The target is Sigma-24 from Gammaproteobacteria: MSEQLTDQVLVERIQKGDKNAFNVLVVRYQNKVAALVSRYVPQADVPDVVQESFIKAYRALASFSR

The starting antibody Fv, with heavy (HC) and light (LC) chains each numbered sequentially: VH: EVQLLESGGGLVQPGGSLRLSCAASGFTFSKYGMNWVRQAPGKGLEWVSSINSESILTYYADSLKGRFTISRDNSKNTLYLQMNSLRAEDTAVYYCARTDKRKTDIWGQGTLVTVSS VL: QSVLTQPPSASGTPGQRVTISCTGTSSFNIGKRLVSWYQQLPGTAPKLLIYGNDKRASGVPNRFSGSKSGTSASLAISGLRSEDFADYYCGTLDSSTNQYVFGGGTRLEIK

The two are predicted to dock like this:
């Protein structure tokens, strides 16, 4: 099996502006985040809340550069 | 009027590459998510890829196996699909479509990609 | 191969009402998901008919209606007309992967 990049490597790339690295992180955690969110909001709203959560995470990671 | 117009389709050999474009007009392109959807001749619709308004979130159908890349240039009101390592099974009409959350309300007319020797 | 199952064909006569079903496979429950319906006339691009299970898109006549009950979604077309000859697709977002999925499509023939 191909080895996946670690979360730490992905975060470092994201902080340098690599949005493709963020896509890898999103794919990795989409199901887990959706499962968590589904405990607190109606299922019809889950996709929107999950997307908002990832967008906020991206913005936080990207602004935490240095 | 609100319009989407795909271009860049054509005949390509297996293993080749193409880049599709989708020109948007009549709405604020940067406010909307965008999709590519394809339809093989005589077959049903197959979702290919999605991108959010800011290019932060991108998603791909598993069947693409990392061969395609969606992108957009909001300054040019244009959506792109870079297709690499093309196979006969990628032969389809490719549509771009606008999404406002889960309402996919505007579709282009499609561009035909034919992958054949 | 889709997680959404539609009958491959349906038929009716002018003036009749028909329904087209869309059900998730045993592993894909659409009961709490938002379902959309699309019409594709021969040789044309798809067109949104219904979104949010039961909301008509702009310009869609009220003889098209959507509903969802339990794990099945339905598109109903009343007052059938010859121009309703088309393929009809259901679609929904798989929230666990955020990937969109279409049903296999239903060819509606007007006899």
């Amino acid at each position: 099996m191909s080895e996946q990049l670690t979360d730490q490597v992905l975060v470092e790339r994201i902080q340098k502006g690599d949005k493709n690295a963020f896509n890898v992180l999103v794919v990795r955690y989409q199901n887990k985040v959706a499962a968590l969110v589904s405990r607190y909001v109606p299922q019809a709203d889950v996709p929107d809340v999950v997307q908002e959560s990832f967008i906020k995470a991206y913005r936080a990671l990207a602004s935490f550069s240095r | 009027e609100v319009q989407l117009l795909e271009s860049g389709g054509g005949l390509v050999q297996p293993g080749g590459s193409l880049r599709l474009s989708c020109a948007a007009s009549g709405f604020t392109f940067s406010k909307y998510g965008m999709n590519w959807v394809r339809q093989a001749p005589g077959k049903g619709l197959e979702w290919v890829s999605s991108i959010n308004s800011e290019s932060i979130l991108t998603y791909y159908a598993d069947s693409l196996k990392g061969r395609f890349t969606i992108s957009r240039d909001n300054s040019k009101n244009t959506l792109y699909l870079q297709m690499n390592s093309l196979r006969a099974e990628d032969t389809a009409v490719y549509y771009c479509a606008r999404t406002d959350k889960r309402k996919t309300d505007i579709w282009g007319q499609g561009t035909l990609v034919t992958v054949s020797s | 191969q889709s997680v959404l199952t539609q009958p491959p064909s349906a038929s009716g006569t002018p003036g009749q009402r028909v329904t087209i079903s869309c059900t998730g496979t045993s592993s894909f429950n659409i009961g709490k998901r938002l379902v959309s319906w699309y019409q594709q006339l021969p040789g044309t691009a798809p067109k949104l008919l219904i979104y949010g299970n039961d909301k008509r898109a702009s310009g869609v006549p009220n003889r098209f209606s959507g509903s969802k009950s339990g794990t099945s979604a339905s598109l109903a077309i009343s007052g059938l007309r010859s121009e309703d000859f088309a393929d009809y697709y259901c679609g929904t977002l798989d929230s666990s992967t955020n990937q969109y999925v279409f049903g296999g499509g239903t060819r509606l023939e007007i006899k």

All structures and outcomes here are computed predictions, not laboratory measurements.

Step 1. LC R33 has no steady target contact, while LC S96 shares a backbone hydrogen bond with target N31. How would you characterise the effect of LC R33Y and LC S96N on binding?

Prediction: Unfavourable, binding is expected to suffer. No reliable pose emerges to explain why, and the starting design remains the template, the best design so far.

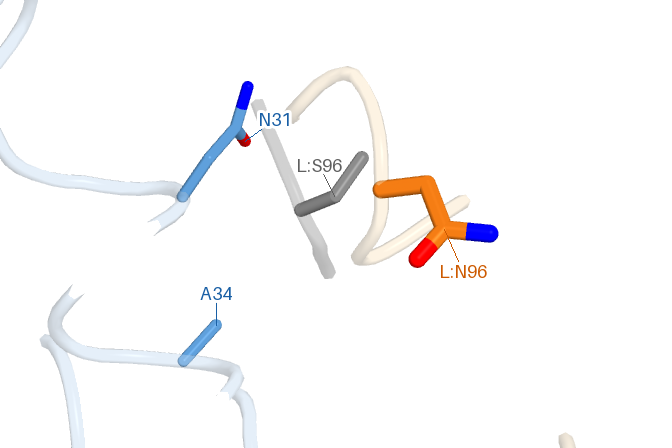
LC S96N near target N31 and A34, with the old side chain gray, the new one orange and target residues blue. Dashes in these pictures mark polar contacts in a single prediction; the text goes by what most predictions agree on, which may be fewer bonds.

Step 2. HC S55 grazes target K19, HC K101 grazes target D48, and LC K32 rests against target Q43. Would HC S55Y, HC K101Y and LC K32T be an upgrade?

Prediction: No, a large downgrade. The binder cannot be placed with confidence, though the tyrosines may be too bulky for these polar spots.

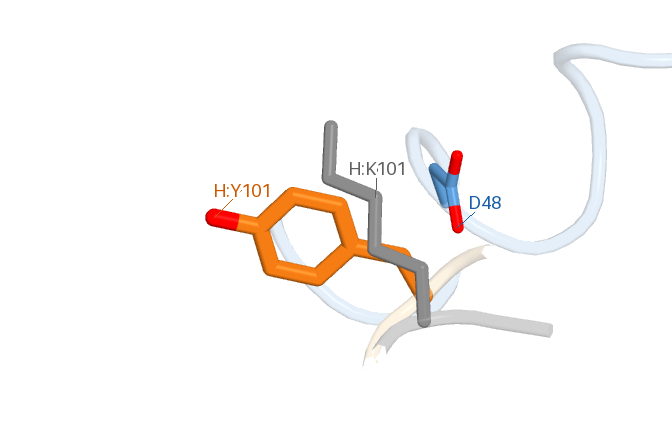
HC K101Y beside target D48, overlaid on the template's pose.

Step 3. HC E54 bonds to target K19 through its backbone and forms a salt bridge with target R59. HC S55 grazes target K19, HC Y59 contacts target V26 and Q30, and LC S96 bonds to target N31. Good or bad for binding: HC E54L, HC S55F, HC Y59F and LC S96N?

Prediction: Very bad. The pose is uncertain, but leucine cannot form the salt bridge and phenylalanine lacks tyrosine's hydroxyl, so lost polar bonds may contribute.

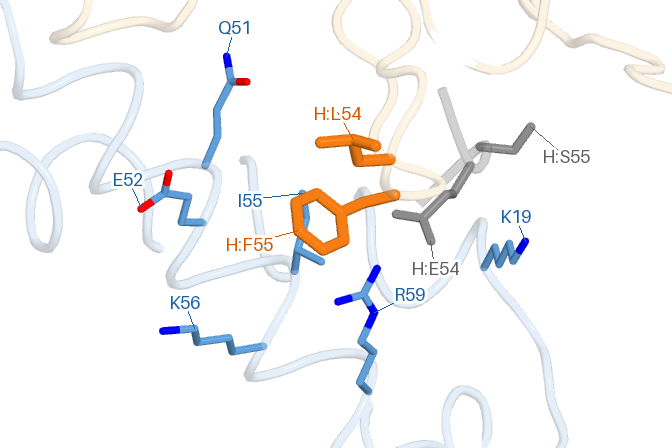
HC E54L and HC S55F near target K19, I55 and R59, overlaid on the template's pose.

Step 4. HC S55 and HC K101 lightly touch target K19 and D48, respectively. What effect would HC S55D and HC K101Y have?

Prediction: Unfavourable, modelled binding weakens. No dependable structure results, but removing a positive charge beside the target's acidic D48 is a possible cost.

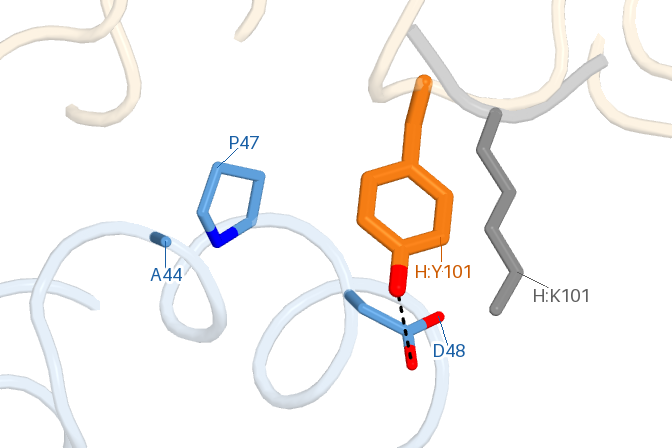
HC K101Y near target A44, P47 and D48.

Step 5. HC E54 bonds to target K19 and R59, HC I56 lies against target F22 and Y58, HC K101 grazes target D48, and LC S95 contacts target Q30 and P47. Suppose someone swaps in HC E54Y, HC I56W, HC K101Y and LC S95Y. Is that an upgrade?

Prediction: No, a steep downgrade. The new contacts are unresolved. So many large rings could crowd the interface, and tyrosine cannot keep the glutamate's salt bridge.

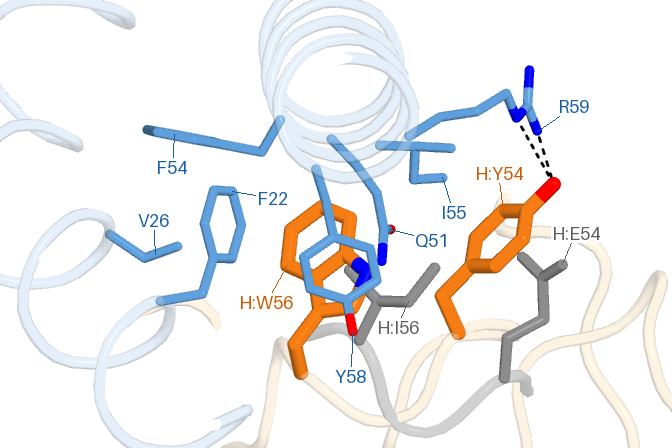
HC I56W and HC E54Y near target F22, I55, Y58 and R59.

Step 6. HC T58 hydrogen-bonds to target N23, while HC R102 bonds to the backbone of target A44 and pairs with target D48. Are HC T58I and HC R102K good or bad for binding?

Prediction: Bad. With no trustworthy pose, only chemistry suggests a reason: isoleucine lacks threonine's hydroxyl, and lysine offers fewer hydrogen-bonding options than arginine.

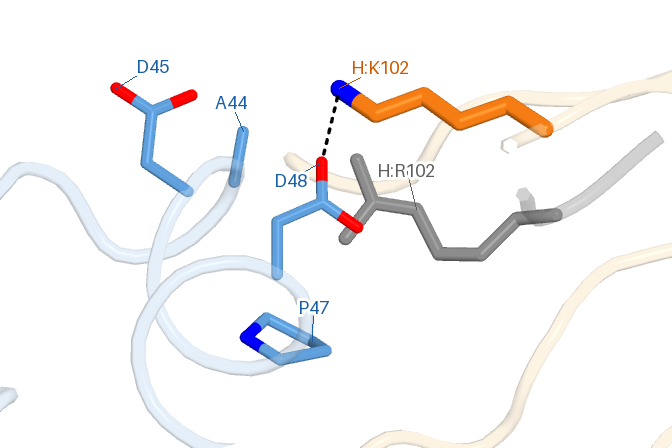
HC R102K near target A44, D45, P47 and D48.

Step 7. HC I56 sits against target F22 and Y58, and HC R102 bonds to target A44 and D48. How would HC I56W and HC R102K affect binding?

Prediction: Very unfavourably, computed binding falls sharply. The complex is poorly defined. Tryptophan may be too large beside the target's aromatic rings, but neither mutation is tested alone.

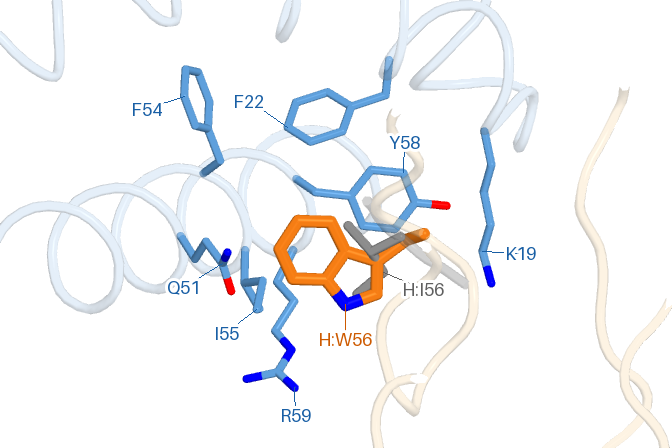
HC I56W near target F22, I55 and Y58, overlaid on the template's pose.

Step 8. HC S55 grazes target K19. In the third LC loop, S95 contacts target Q30 and P47, T97 brushes target Q30, and N98 hydrogen-bonds to target Q51. Would HC S55G, LC S95D, LC T97V and LC N98F be an upgrade?

Prediction: Yes, an upgrade, and all four mutations enter the template. LC F98 spreads over target Q30, P47, V50 and Q51. LC D95 keeps the contact with target P47 but not the bond to Q30, LC V97 has no steady partner, and HC G55 still grazes target K19. The ring's broad packing plausibly outweighs the lost hydrogen bonds, including that from HC E54 to target K19, though its share is not isolated.

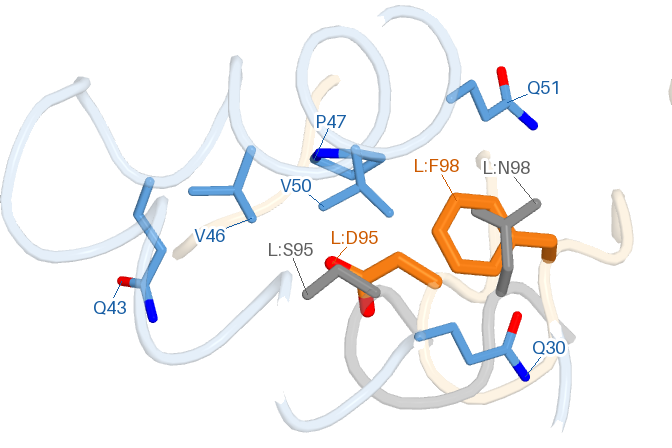
LC N98F and LC S95D near target Q30, P47, V50 and Q51.

Step 9. In this template, HC N52 just reaches target I55, and HC T58 has no lasting contact. Good or bad for binding: HC N52D and HC T58Y?

Prediction: Good, and both are carried forward. HC D52 settles against target I55, while HC Y58 hydrogen-bonds to target N20 and leans on N23. HC L57 also gains target F54, and HC K101 forms a salt bridge with target E52. Tyrosine's reach and hydroxyl likely suit this polar patch, although either mutation could drive the gain.

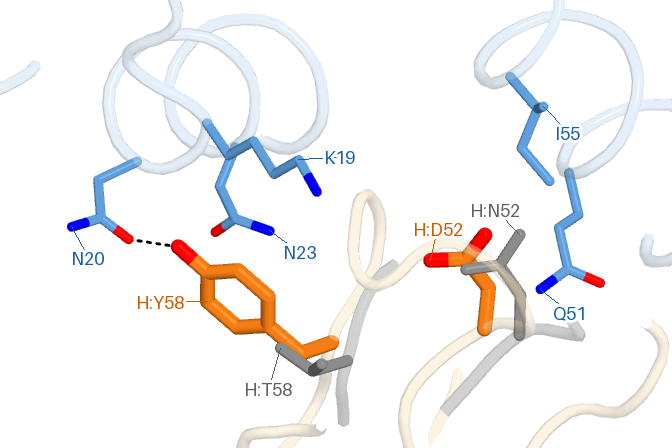
HC T58Y and HC N52D near target N20, N23 and I55.

Step 10. HC I56 lies against target F22 and Y58, and LC F98 covers target Q30, P47 and V50. How would you characterise the effect of HC I56V and LC F98I?

Prediction: Strongly unfavourable, binding is expected to suffer greatly. HC V56 keeps both partners, but LC I98 retains only target Q30. LC V97 takes over target P47 from LC D95, and HC D52 loses target I55. The smaller side chains probably fill the interface less well.

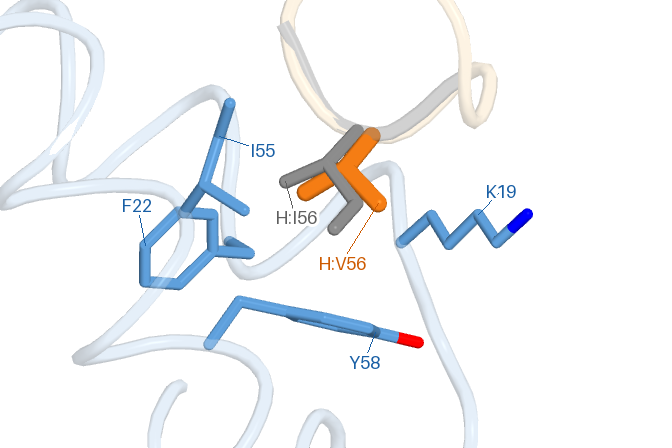
HC I56V near target K19, F22, I55 and Y58.

Step 11. HC Y32 has no steady partner, HC I56 meets target F22 and Y58, and LC S96 now only brushes target N31. Suppose someone swaps in HC Y32D, HC I56V and LC S96W. Is that an upgrade?

Prediction: No, a downgrade. HC D32 remains unengaged, HC V56 adds target K19, and LC W96 merely skims target N31. HC R102 loses target P47, but HC Y59 gains a bond to target Q30, so the contacts do not clearly explain the decline.

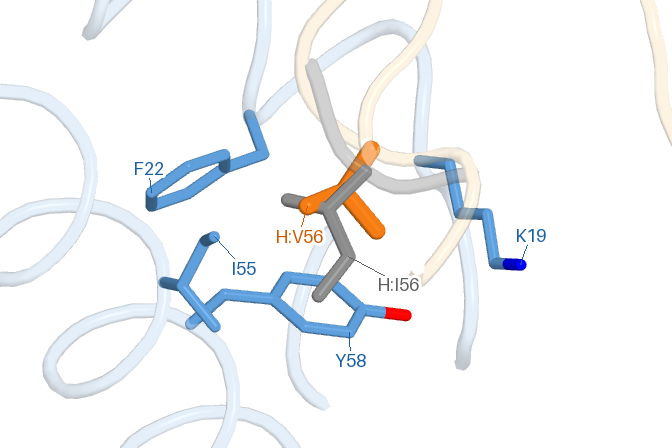
HC I56V beside target K19, F22 and Y58.

Step 12. HC I56 rests on target F22 and Y58, LC L34 rests on target A44, and LC Q99 makes no steady contact. Are HC I56V, LC L34D and LC Q99K good or bad for binding?

Prediction: Bad. HC V56 adds a backbone bond to target N23, but LC D34 scarcely reaches target A44, and LC K99 stays unengaged. One salt bridge replaces another, and packing around target P47 is rearranged. A charged aspartate is probably a poor substitute for leucine against alanine's methyl group, though HC I56V may also contribute.

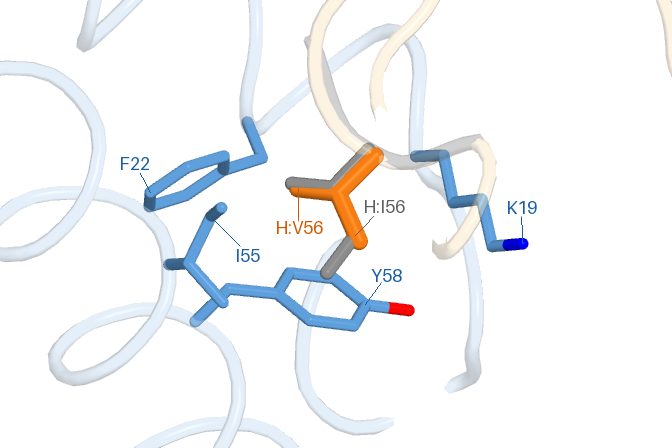
HC I56V with target F22, I55 and Y58.

Step 13. HC G33 has no steady partner, HC Y59 grazes target V26 and Q30, and LC S96 grazes target N31. What effect would HC G33T, HC Y59R and LC S96W have?

Prediction: Favourable, modelled binding improves, and all three join the template. LC W96 nestles against target N31, A34, V46 and P47, hydrogen-bonds to N31, and bonds through its backbone to target Q30 and Q51. HC T33 has no steady contact, and HC R59 only skims the target. HC G55 and HC Y58 gain contact with target K19, while the salt bridge to target E52 disappears.

Tryptophan's large ring, with its hydrogen-bond donor, seems well suited to this partly nonpolar patch. Yet it hardly engages in step 11, so its fit probably depends on the accompanying mutations.

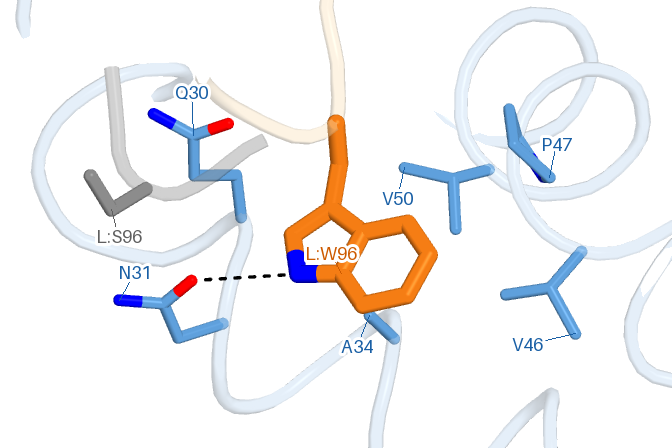
LC S96W near target N31, A34, V46 and P47, with the old binder overlaid on the new pose.

Step 14. HC R59 skims target N23, V27 and Q30, HC R102 pairs with target D48, and LC W96 covers target N31, A34, V46 and P47. Would HC R59Y, HC R102K and LC W96N be an upgrade?

Prediction: No, a large downgrade. LC N96 makes only a backbone bond to target N31, and HC Y59 grazes target V26 and Q30. HC K102 forms salt bridges with target D45 and D48, and LC F98 gains packing, but these apparently cannot offset losing the tryptophan and contacts at HC D52 and HC Y58.

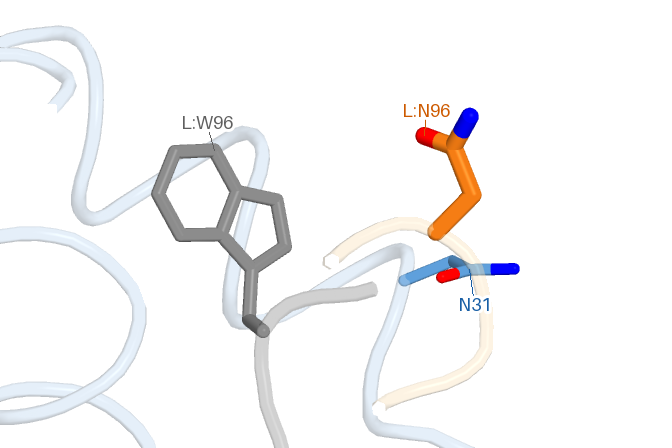
LC W96N beside target N31, with the old binder overlaid on the new pose.

Step 15. HC I56 contacts target F22, N23 and Y58, while LC W96 occupies the patch between target N31 and P47. Good or bad for binding: HC I56S and LC W96H?

Prediction: Very bad. No convincing pose is found. Both replacements are smaller and more polar, which likely removes hydrophobic packing from both chains at once.

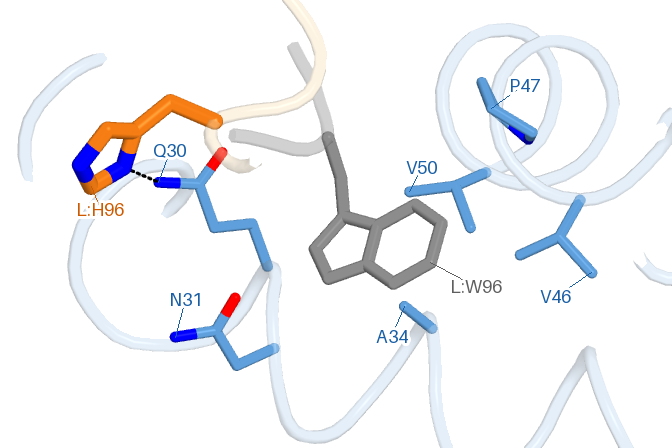
LC W96H near target N31, A34, V46 and P47.

Step 16. HC R59 brushes target N23, V27 and Q30, LC L93 sits on target P47, and LC F98 now leans on target Q51. How would HC R59D, LC L93A and LC F98M affect binding?

Prediction: Very unfavourably, binding is expected to be far weaker. The geometry is too uncertain to assign a cause, but the charge reversal, the shortened side chain and the missing ring are all candidates.

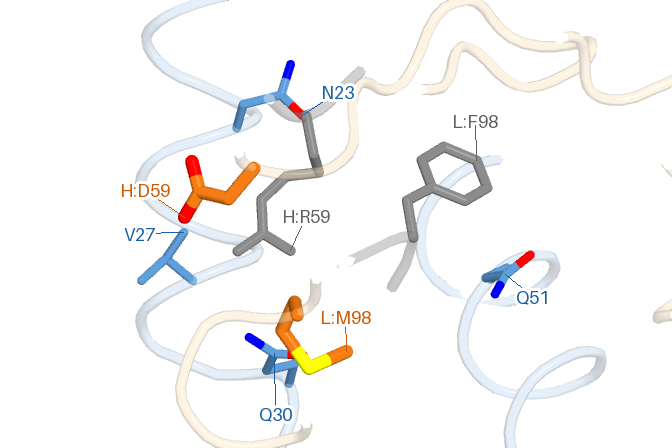
LC F98M and HC R59D near target N23, V27, Q30 and Q51, overlaid on the template's pose.

Step 17. HC D52 touches target I55, HC Y58 engages target K19, N20 and N23, and LC W96 lies between target N31 and P47. Suppose someone swaps in HC D52N, HC Y58I and LC W96N. Is that an upgrade?

Prediction: No, a severe downgrade. All three new residues make only glancing contact. HC G55 and HC I56 also lose their backbone bonds, and HC L57 leaves target F22, suggesting that the replaced residues help seat this whole loop.

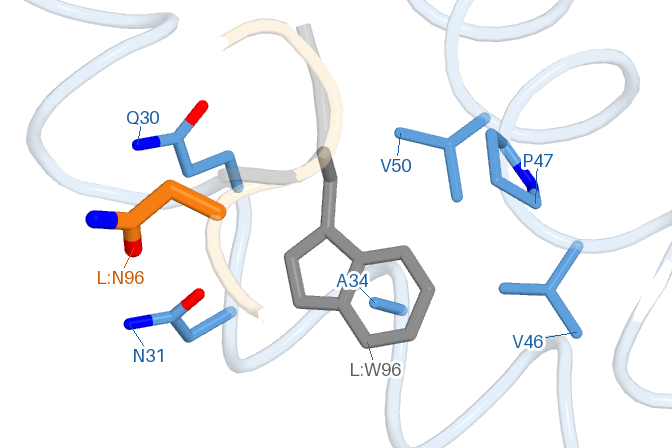
LC W96N near target Q30, N31, A34 and P47.

Step 18. HC Y58 engages target K19, N20 and N23, HC R59 skims target N23, V27 and Q30, and LC D95 now hydrogen-bonds to target Q30. Are HC Y58I, HC R59Y and LC D95V good or bad for binding?

Prediction: Very bad. The binder shifts, leaving HC I58 only just in reach of target N23, HC Y59 bonded to target Q30, and LC V95 against target P47. Other contacts form, but HC D52 and HC L57 lose target I55 and F22, respectively. Losing the HC Y58 network plausibly contributes, as in step 17.

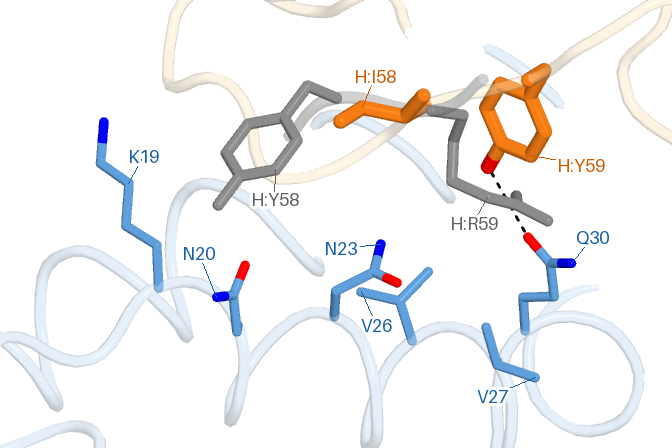
HC Y58I and HC R59Y near target K19, N20, N23 and Q30.

The best design overall is the template from step 13, predicted to bind far better than the start: VH: EVQLLESGGGLVQPGGSLRLSCAASGFTFSKYTMNWVRQAPGKGLEWVSSIDSEGILYRYADSLKGRFTISRDNSKNTLYLQMNSLRAEDTAVYYCARTDKRKTDIWGQGTLVTVSS VL: QSVLTQPPSASGTPGQRVTISCTGTSSFNIGKRLVSWYQQLPGTAPKLLIYGNDKRASGVPNRFSGSKSGTSASLAISGLRSEDFADYYCGTLDDWVFQYVFGGGTRLEIK

It carries HC G33T, N52D, S55G, T58Y and Y59R, with LC S95D, S96W, T97V and N98F. Confidence in its modelled interface is moderate.

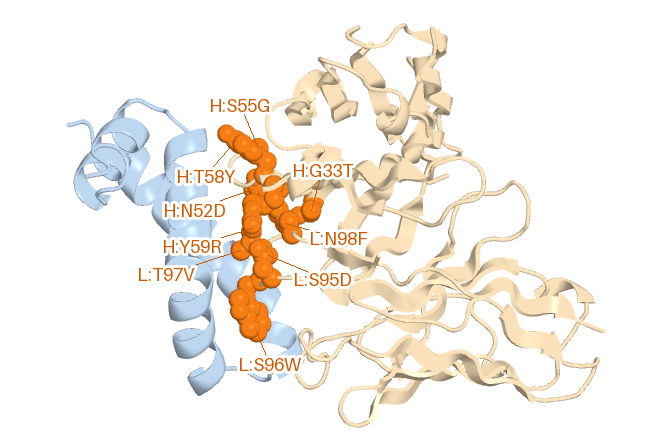
The final complex, with the target pale blue, the binder pale orange and side chains that differ from the start as orange spheres.

So what does this target want? Because the mutations come in groups, each preference is an inference. In the second HC loop, the predictions favour isoleucine at 56 against target F22 and Y58, leucine at 57 against target F22, F54 and I55, and a hydrogen-bonding aromatic at 58 reaching target K19, N20 and N23. Acidic HC D52 and HC E54 complete this side, meeting target I55 and R59, respectively.

In the third LC loop, they favour a well-seated tryptophan at 96 among target N31, A34, V46 and P47, here accompanied by HC T33 and HC R59. Beside it, LC D95 bonds to target Q30, and nonpolar LC V97 and LC F98 flank target Q51. The favoured design also keeps leucines at LC 34 and 93 against target A44 and P47, and positive HC K101 and HC R102 beside target D48.

The predictions argue against resizing HC I56, shrinking or removing the rings at HC 58, LC 96 and LC 98, and placing bulky aromatics at HC 54, 55 or 101.